# Mutating a minibinder against a mycobacterial TetR regulator

The starting design is a helical minibinder of 66 residues, modelled against a TetR family transcriptional regulator from Mycobacterium.

Target sequence: MADLVAASGASIGSIYHHFGGKTELFLAMFEQMANAVDRRIEKTMREAGDGADPRRIFELHVRAYLAAMWENRRLARVLTSEDTPPGFEAARRGRMQAAFRHWMAVLELDRSVRGQLLRRVLVATIAESSLMVAECEDPDDVPAITDAAVEWIDRIIG

Starting design: SDEANEHVKEVAQEVLDDLKELFESGELEDEILKADLTEFREHLEVVVFPEAEEWMAEVDEMLAEL

Backbone model:
Amino acid sequence: MADLVAASGASIGSIYHHFGGKTELFLAMFEQMANAVDRRIEKTMREAGDGADPRRIFELHVRAYLAAMWENRRLARVLTSEDTPPGFEAARRGRMQAAFRHWMAVLELDRSVRGQLLRRVLVATIAESSLMVAECEDPDDVPAITDAAVEWIDRIIG
Amino acid sequence: SDEANEHVKEVAQEVLDDLKELFESGELEDEILKADLTEFREHLEVVVFPEAEEWMAEVDEMLAEL
């Protein structure tokens, strides 16, 4: 073990990187972010009340998600940075895509090739919008991005 | 919510304890330990639990001695 470490030429004596401390912290931070998203969704759905139609339900999830990304933007920037532990970016992206697909299930999009493409376009739109929101310097840009994303999603669904 | 905040705190506490042990033992080269402490401090800045500020100060004390 020690010989393999020395042969790699990298410093592997560090606790933060070597024994999974950074990876565990990033996973814990991601869970913290996911809980913040969930709390924002709960708040948004509670304020909207009962009986919303599927398009409105999906819209409210998107709005709540983008609001959570803005509110927690410092954490979001760390989780999406280029300096994340090995494998973390793929895991984070996969779980976020699964969450987006879960939210859009209410729309009951068809399973044709066209419907498959639509799902990918919606996922990409939400993901890219969230990255832009997290990086905003002017807080007035946040509602502009959010309203545009919701408008385009609505037009794309038809 | 509170459970997620306690989990991130528990993980961060373990990292801090390990870094303190390395600081006291002198096992790591100072530049390697300094890099680890600096990066951990940056991550403490973004987590949500009340002890984070106190722990950043502990990290700063160690950095000042390196």

The binder's first helix lies along the target's E24, L25 and A28, and forms a hydrogen bond to its Q32. The second helix runs past the target's S14, Y16 and K22 toward R74, L75 and V78, and the following loop meets the target's M29.

All structures and binding outcomes here come from computation, and none has been measured. Each variant is built on, and compared with, the best design so far.

## A52→K

With A52→K, the binder's predicted affinity rises. Neither alanine nor lysine at this third-helix position keeps a lasting contact with the target, and the binder's E39 loses its packing against the target's K22. The contacts do not explain the gain, but K52 is carried forward.

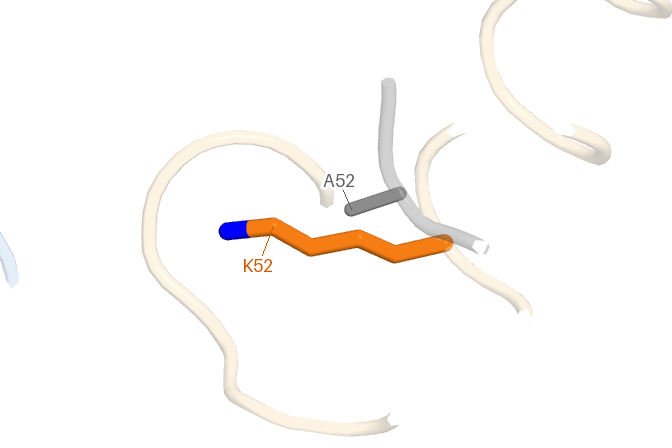
A52→K, with no target residue near enough to draw; close-ups show old side chains in gray, new ones in orange and target residues in blue. Dashes in these pictures mark polar contacts in a single prediction; a bond that most other predictions lack is treated as absent in the text.

## S1→W

S1→W is predicted to be neutral. The binder's first residue had a backbone hydrogen bond to the target's R39, while tryptophan finds no regular partner. That bond at the chain's tip seems to matter little. Serine stays.

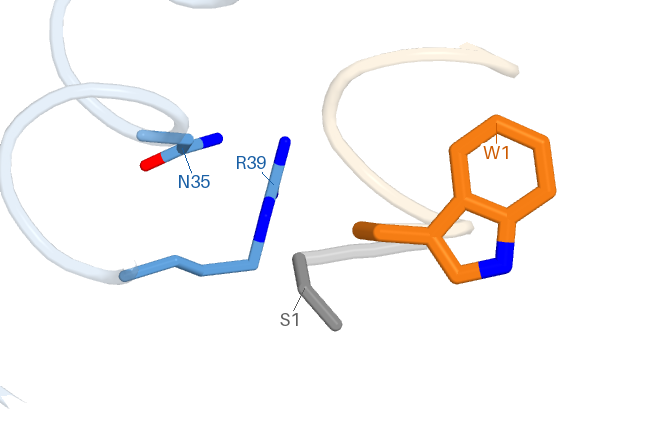
S1→W, with the target's N35 and R39.

## V47→H

V47→H is predicted to be highly deleterious, and the binder can no longer be placed reliably. Valine in this loop rests against the target's M29. Histidine is larger and more polar, and probably fits poorly beside that greasy side chain. Valine is retained.

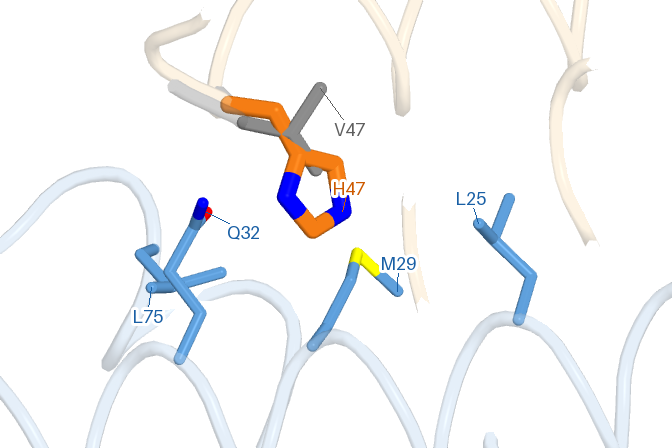
V47→H laid onto the earlier design's pose, with the target's L25, M29, Q32 and L75.

## D36→I

Predicted binding is much weaker with D36→I, which leaves the binder's placement uncertain. From the second helix, D36 hydrogen-bonds to the target's S14 and the backbone of I15, and lies against Y16. Isoleucine's side chain cannot accept hydrogen bonds, so the mutation likely removes a polar anchor. It is dropped.

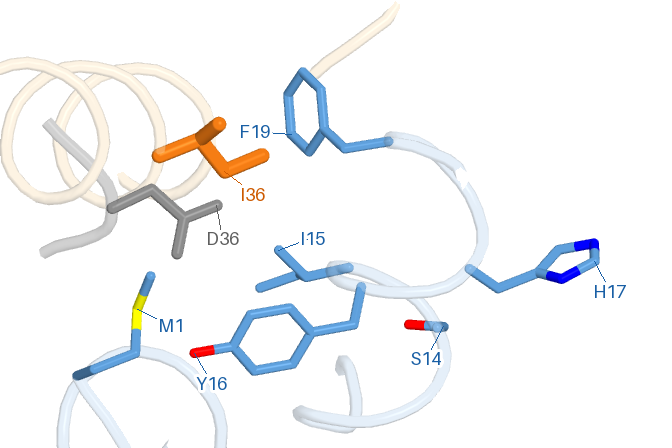
D36→I, with target residues including S14, I15 and Y16.

## W55→F

The W55→F variant is expected to be a stronger binder. Neither ring at this third-helix position touches the target consistently. Packing against the target's Q32 shifts from the binder's V48 to its A4, which offers no clear explanation. F55 joins the best design so far.

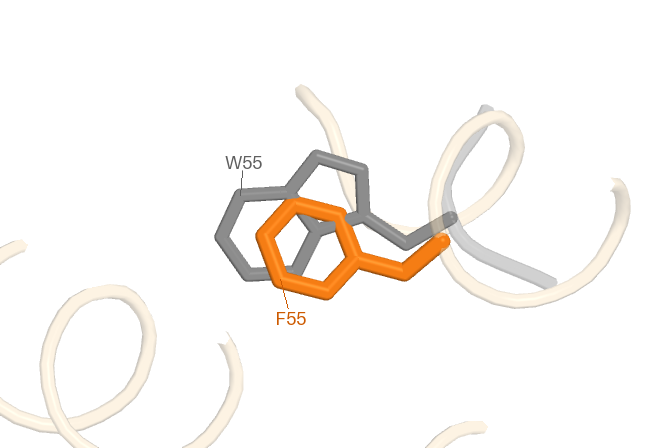
W55→F, with no target residue close enough to draw.

## E27→I and V47→Y

Together, E27→I and V47→Y are predicted to be very harmful, and no dependable binding arrangement emerges. The binder's E27, in a loop, only grazed the target's A2, while V47 sat against the target's M29. Crowding by tyrosine would fit the histidine result, but the two mutations cannot be judged separately. Neither is kept.

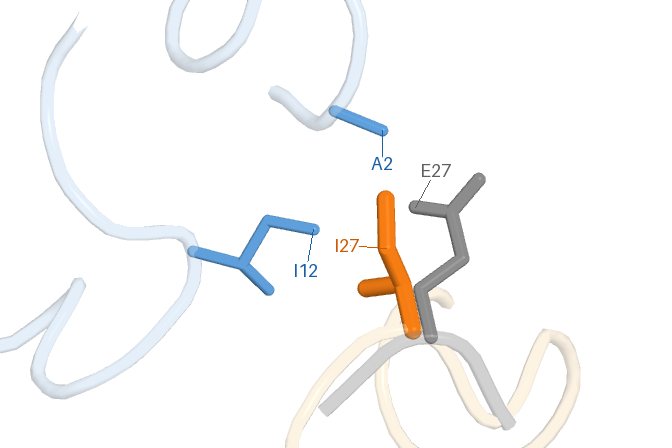
E27→I laid onto the earlier design's pose, with the target's A2 and I12.

## V47→A

Predicted affinity falls with V47→A. Alanine still reaches the target's M29, though the binder's A4 loses contact with the target's Q32. A lone methyl group probably fills the space less well than valine. With the larger substitutions, this suggests a site suited to a medium-sized nonpolar side chain. V47 remains.

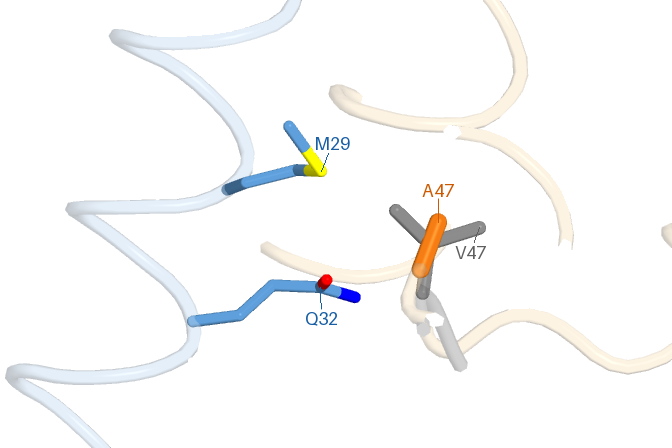
V47→A, with the target's M29 and Q32.

## L19→F and V48→R

The combination of L19→F and V48→R is predicted to be beneficial. In the binder's first helix, L19 had no persistent target contact, whereas phenylalanine meets the target's Y16. In the loop, R48 keeps valine's backbone hydrogen bond to the target's Q32 and adds a hydrogen bond to N72, although the binder's A4 slips away from Q32.

Aromatic packing and arginine's long polar reach could each help, and the credit cannot be divided. Both mutations are carried forward.

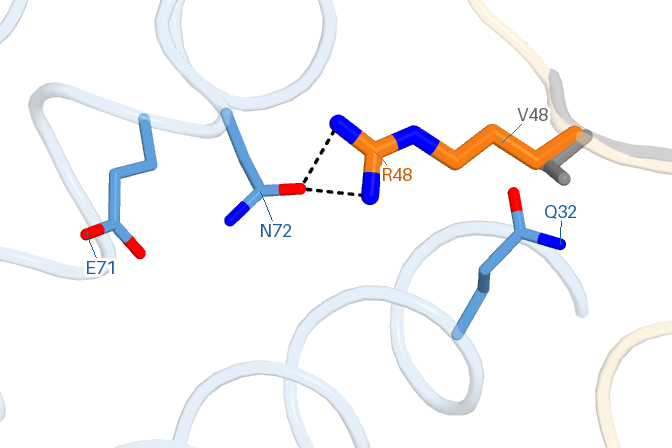
V48→R, with the target's Q32, E71 and N72.

## E39→I

E39→I is expected to give a much weaker binder. This second-helix glutamate forms a salt bridge with the target's K22 and a hydrogen bond with H17. Isoleucine loses both, keeping contact with the target's Y16 and adding I12. The binder's D36 also trades its bond to the target's S14 for one to the G13 backbone. New nonpolar contact apparently cannot replace the polar network, so E39 stays.

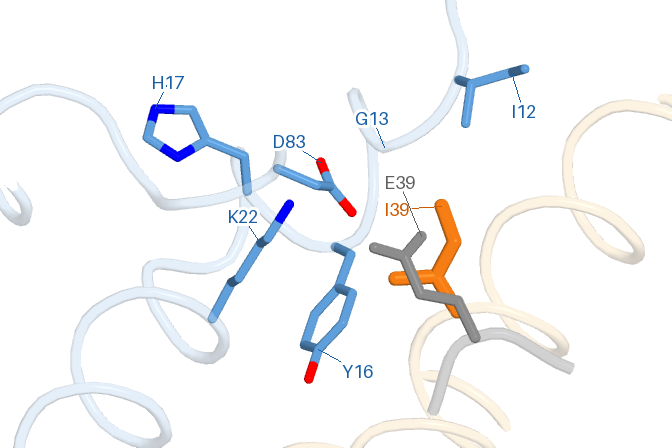
E39→I, with target residues including I12, Y16, H17 and K22.

## L22→A

Predicted binding is stronger with L22→A. Both leucine and alanine, in the binder's first helix, touch the target's I15. The smaller side chain may let the surfaces settle together more easily, but the unchanged contacts do not establish a cause. A22 is adopted.

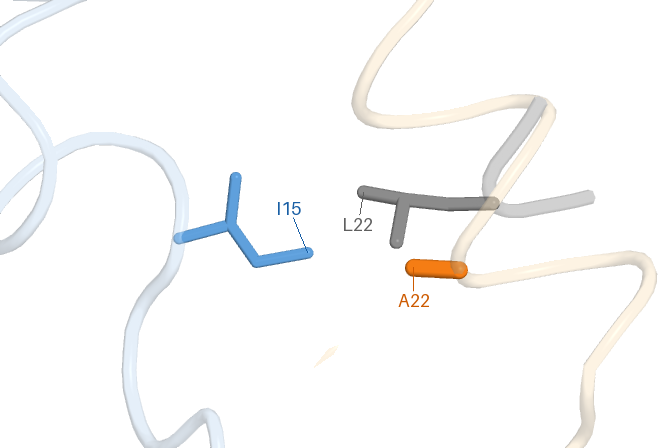
L22→A, with the target's I15.

## E39→K

With E39→K, predicted affinity falls sharply. The binder's glutamate sat near the target's like-charged D83, and lysine turns that into a salt bridge while staying against Y16. However, it gives up the bonds to the target's K22 and H17, as isoleucine did. Those pairings appear to be worth more than the new one, and glutamate is kept.

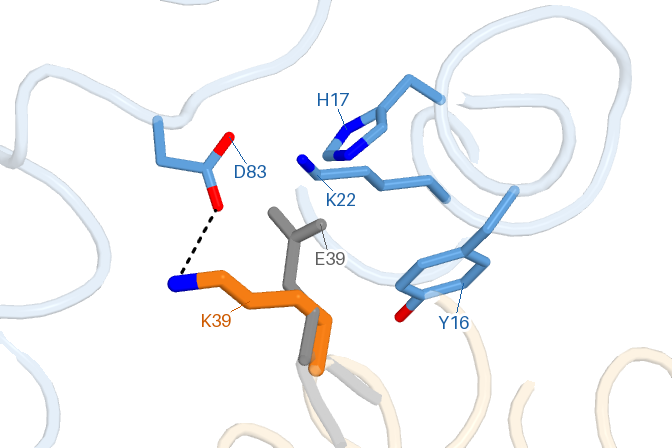
E39→K, with the target's Y16, H17, K22 and D83.

## A12→G and L28→Q

A12→G with L28→Q is predicted to be helpful. Position 12, in the binder's first helix, only brushes the target's L25 before and after. In the loop, L28 lay against the target's G13 and I15, while glutamine keeps only I15. These contacts neither explain the gain nor show which mutation supplies it. Both enter the best design so far.

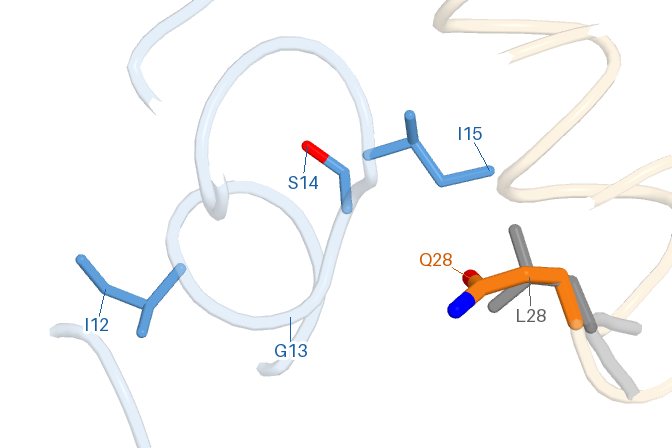
L28→Q, with the target's I12, G13, S14 and I15.

## N5→Q

The N5→Q variant is expected to be a weaker binder. Asparagine in the binder's first helix hydrogen-bonds to the target's Q32, but glutamine hardly reaches it. Nearby packing rearranges, with the binder's V8 leaving the target's Q32 and its V11 leaving the target's A28. The same amide on a longer side chain seems poorly placed for the bond. N5 is retained.

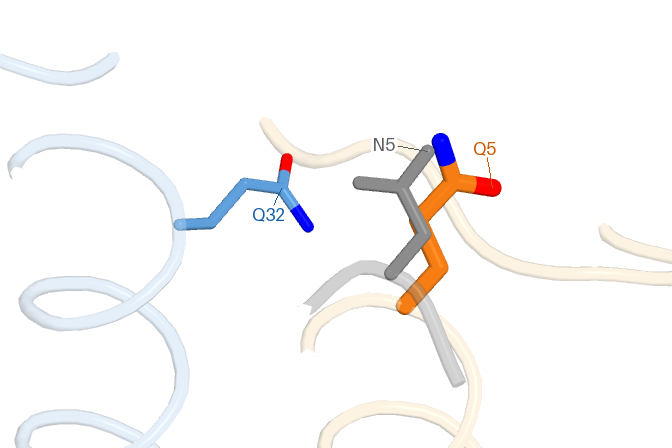
N5→Q, with the target's Q32.

## V46→L

V46→L is predicted to be strongly deleterious. At the end of the binder's second helix, valine nestles among the target's R74, L75 and V78. Leucine keeps R74 and V78 but loses L75. Both side chains are hydrophobic, so shape is the likely issue: leucine is longer and branches farther from the backbone. Valine stays.

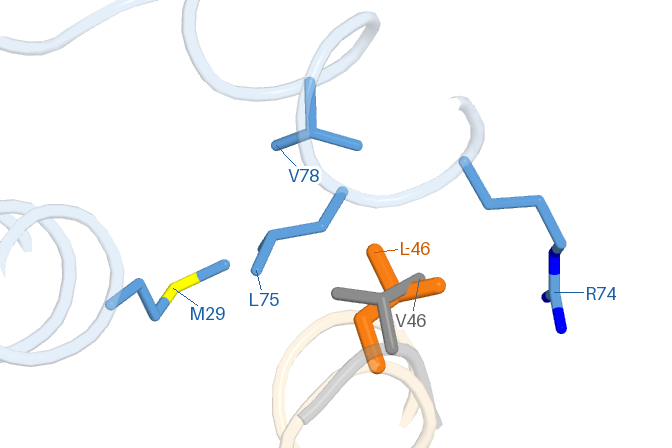
V46→L, with the target's M29, R74, L75 and V78.

## F40→V

Predicted binding becomes far weaker with F40→V. From the binder's second helix, phenylalanine spans the target's Y16 and L25, whereas valine reaches only Y16. Removing the ring probably leaves a gap in the hydrophobic interface, and the mutation is set aside.

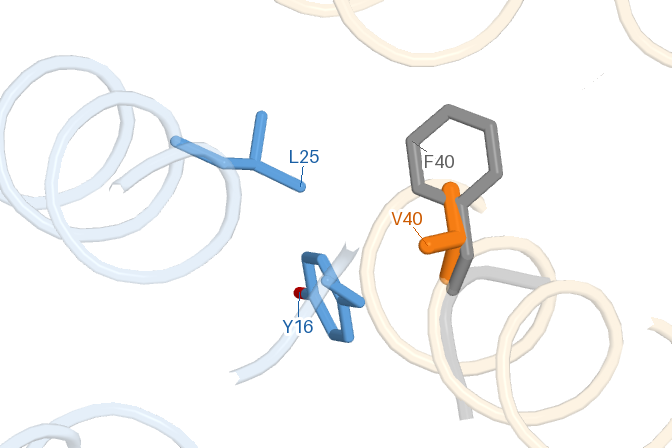
F40→V, with the target's Y16 and L25.

## N5→S and R48→D

The pair N5→S and R48→D is predicted to be harmful. Serine, like glutamine, loses the binder's hydrogen bond from position 5 to the target's Q32. Aspartate at binder position 48 keeps the backbone bond to Q32 but loses arginine's bond to the target's N72. Either loss could contribute, and neither mutation is kept.

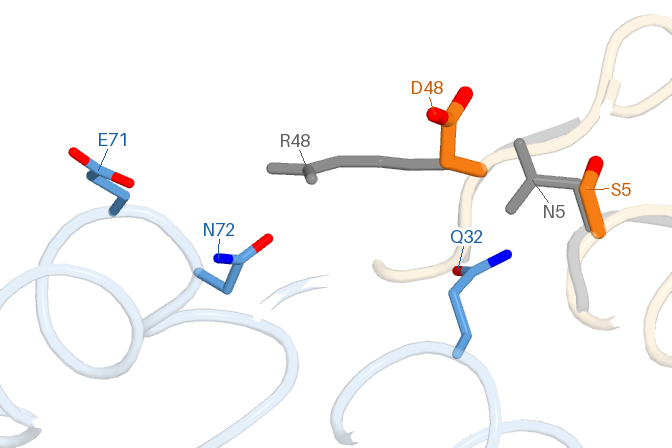
R48→D and N5→S, with the target's Q32, E71 and N72.

## The final design

The best design overall carries A12→G, L19→F, L22→A, L28→Q, V48→R, A52→K and W55→F. It is expected to be a much stronger binder than the start, and its interface is modelled with confidence.

Final design: SDEANEHVKEVGQEVLDDFKEAFESGEQEDEILKADLTEFREHLEVVRFPEKEEFMAEVDEMLAEL

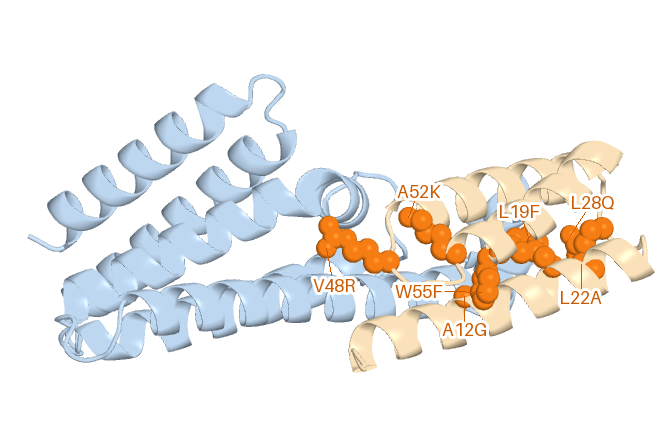
The final complex, with the target in pale blue, the binder in pale orange and side chains that differ from the start as orange spheres.

## What this target wants from a binder

The predictions favor closely fitted hydrophobic side chains on the binder: an aromatic ring at 40 across the target's Y16 and L25, valine at 46 against the target's L75 and its neighbors, and valine at 47 against the target's M29.

They also favor specific polar partners. The binder needs aspartate at 36 for the target's S14 and I15 backbone, glutamate at 39 for the target's K22, and asparagine at 5 for the target's Q32. Binder F19 and R48, reaching the target's Y16 and N72, are favored as a pair, and a small residue suits binder position 22 beside the target's I15. The modelled gains from K52, F55 and the G12 and Q28 pair have no clear explanation in the contacts.

In the binder, the predictions argue against replacing the acids at 36 and 39 with hydrophobic residues, reversing the charge at 39, shrinking 40, or resizing 5, 46 and 47, even with chemically similar side chains.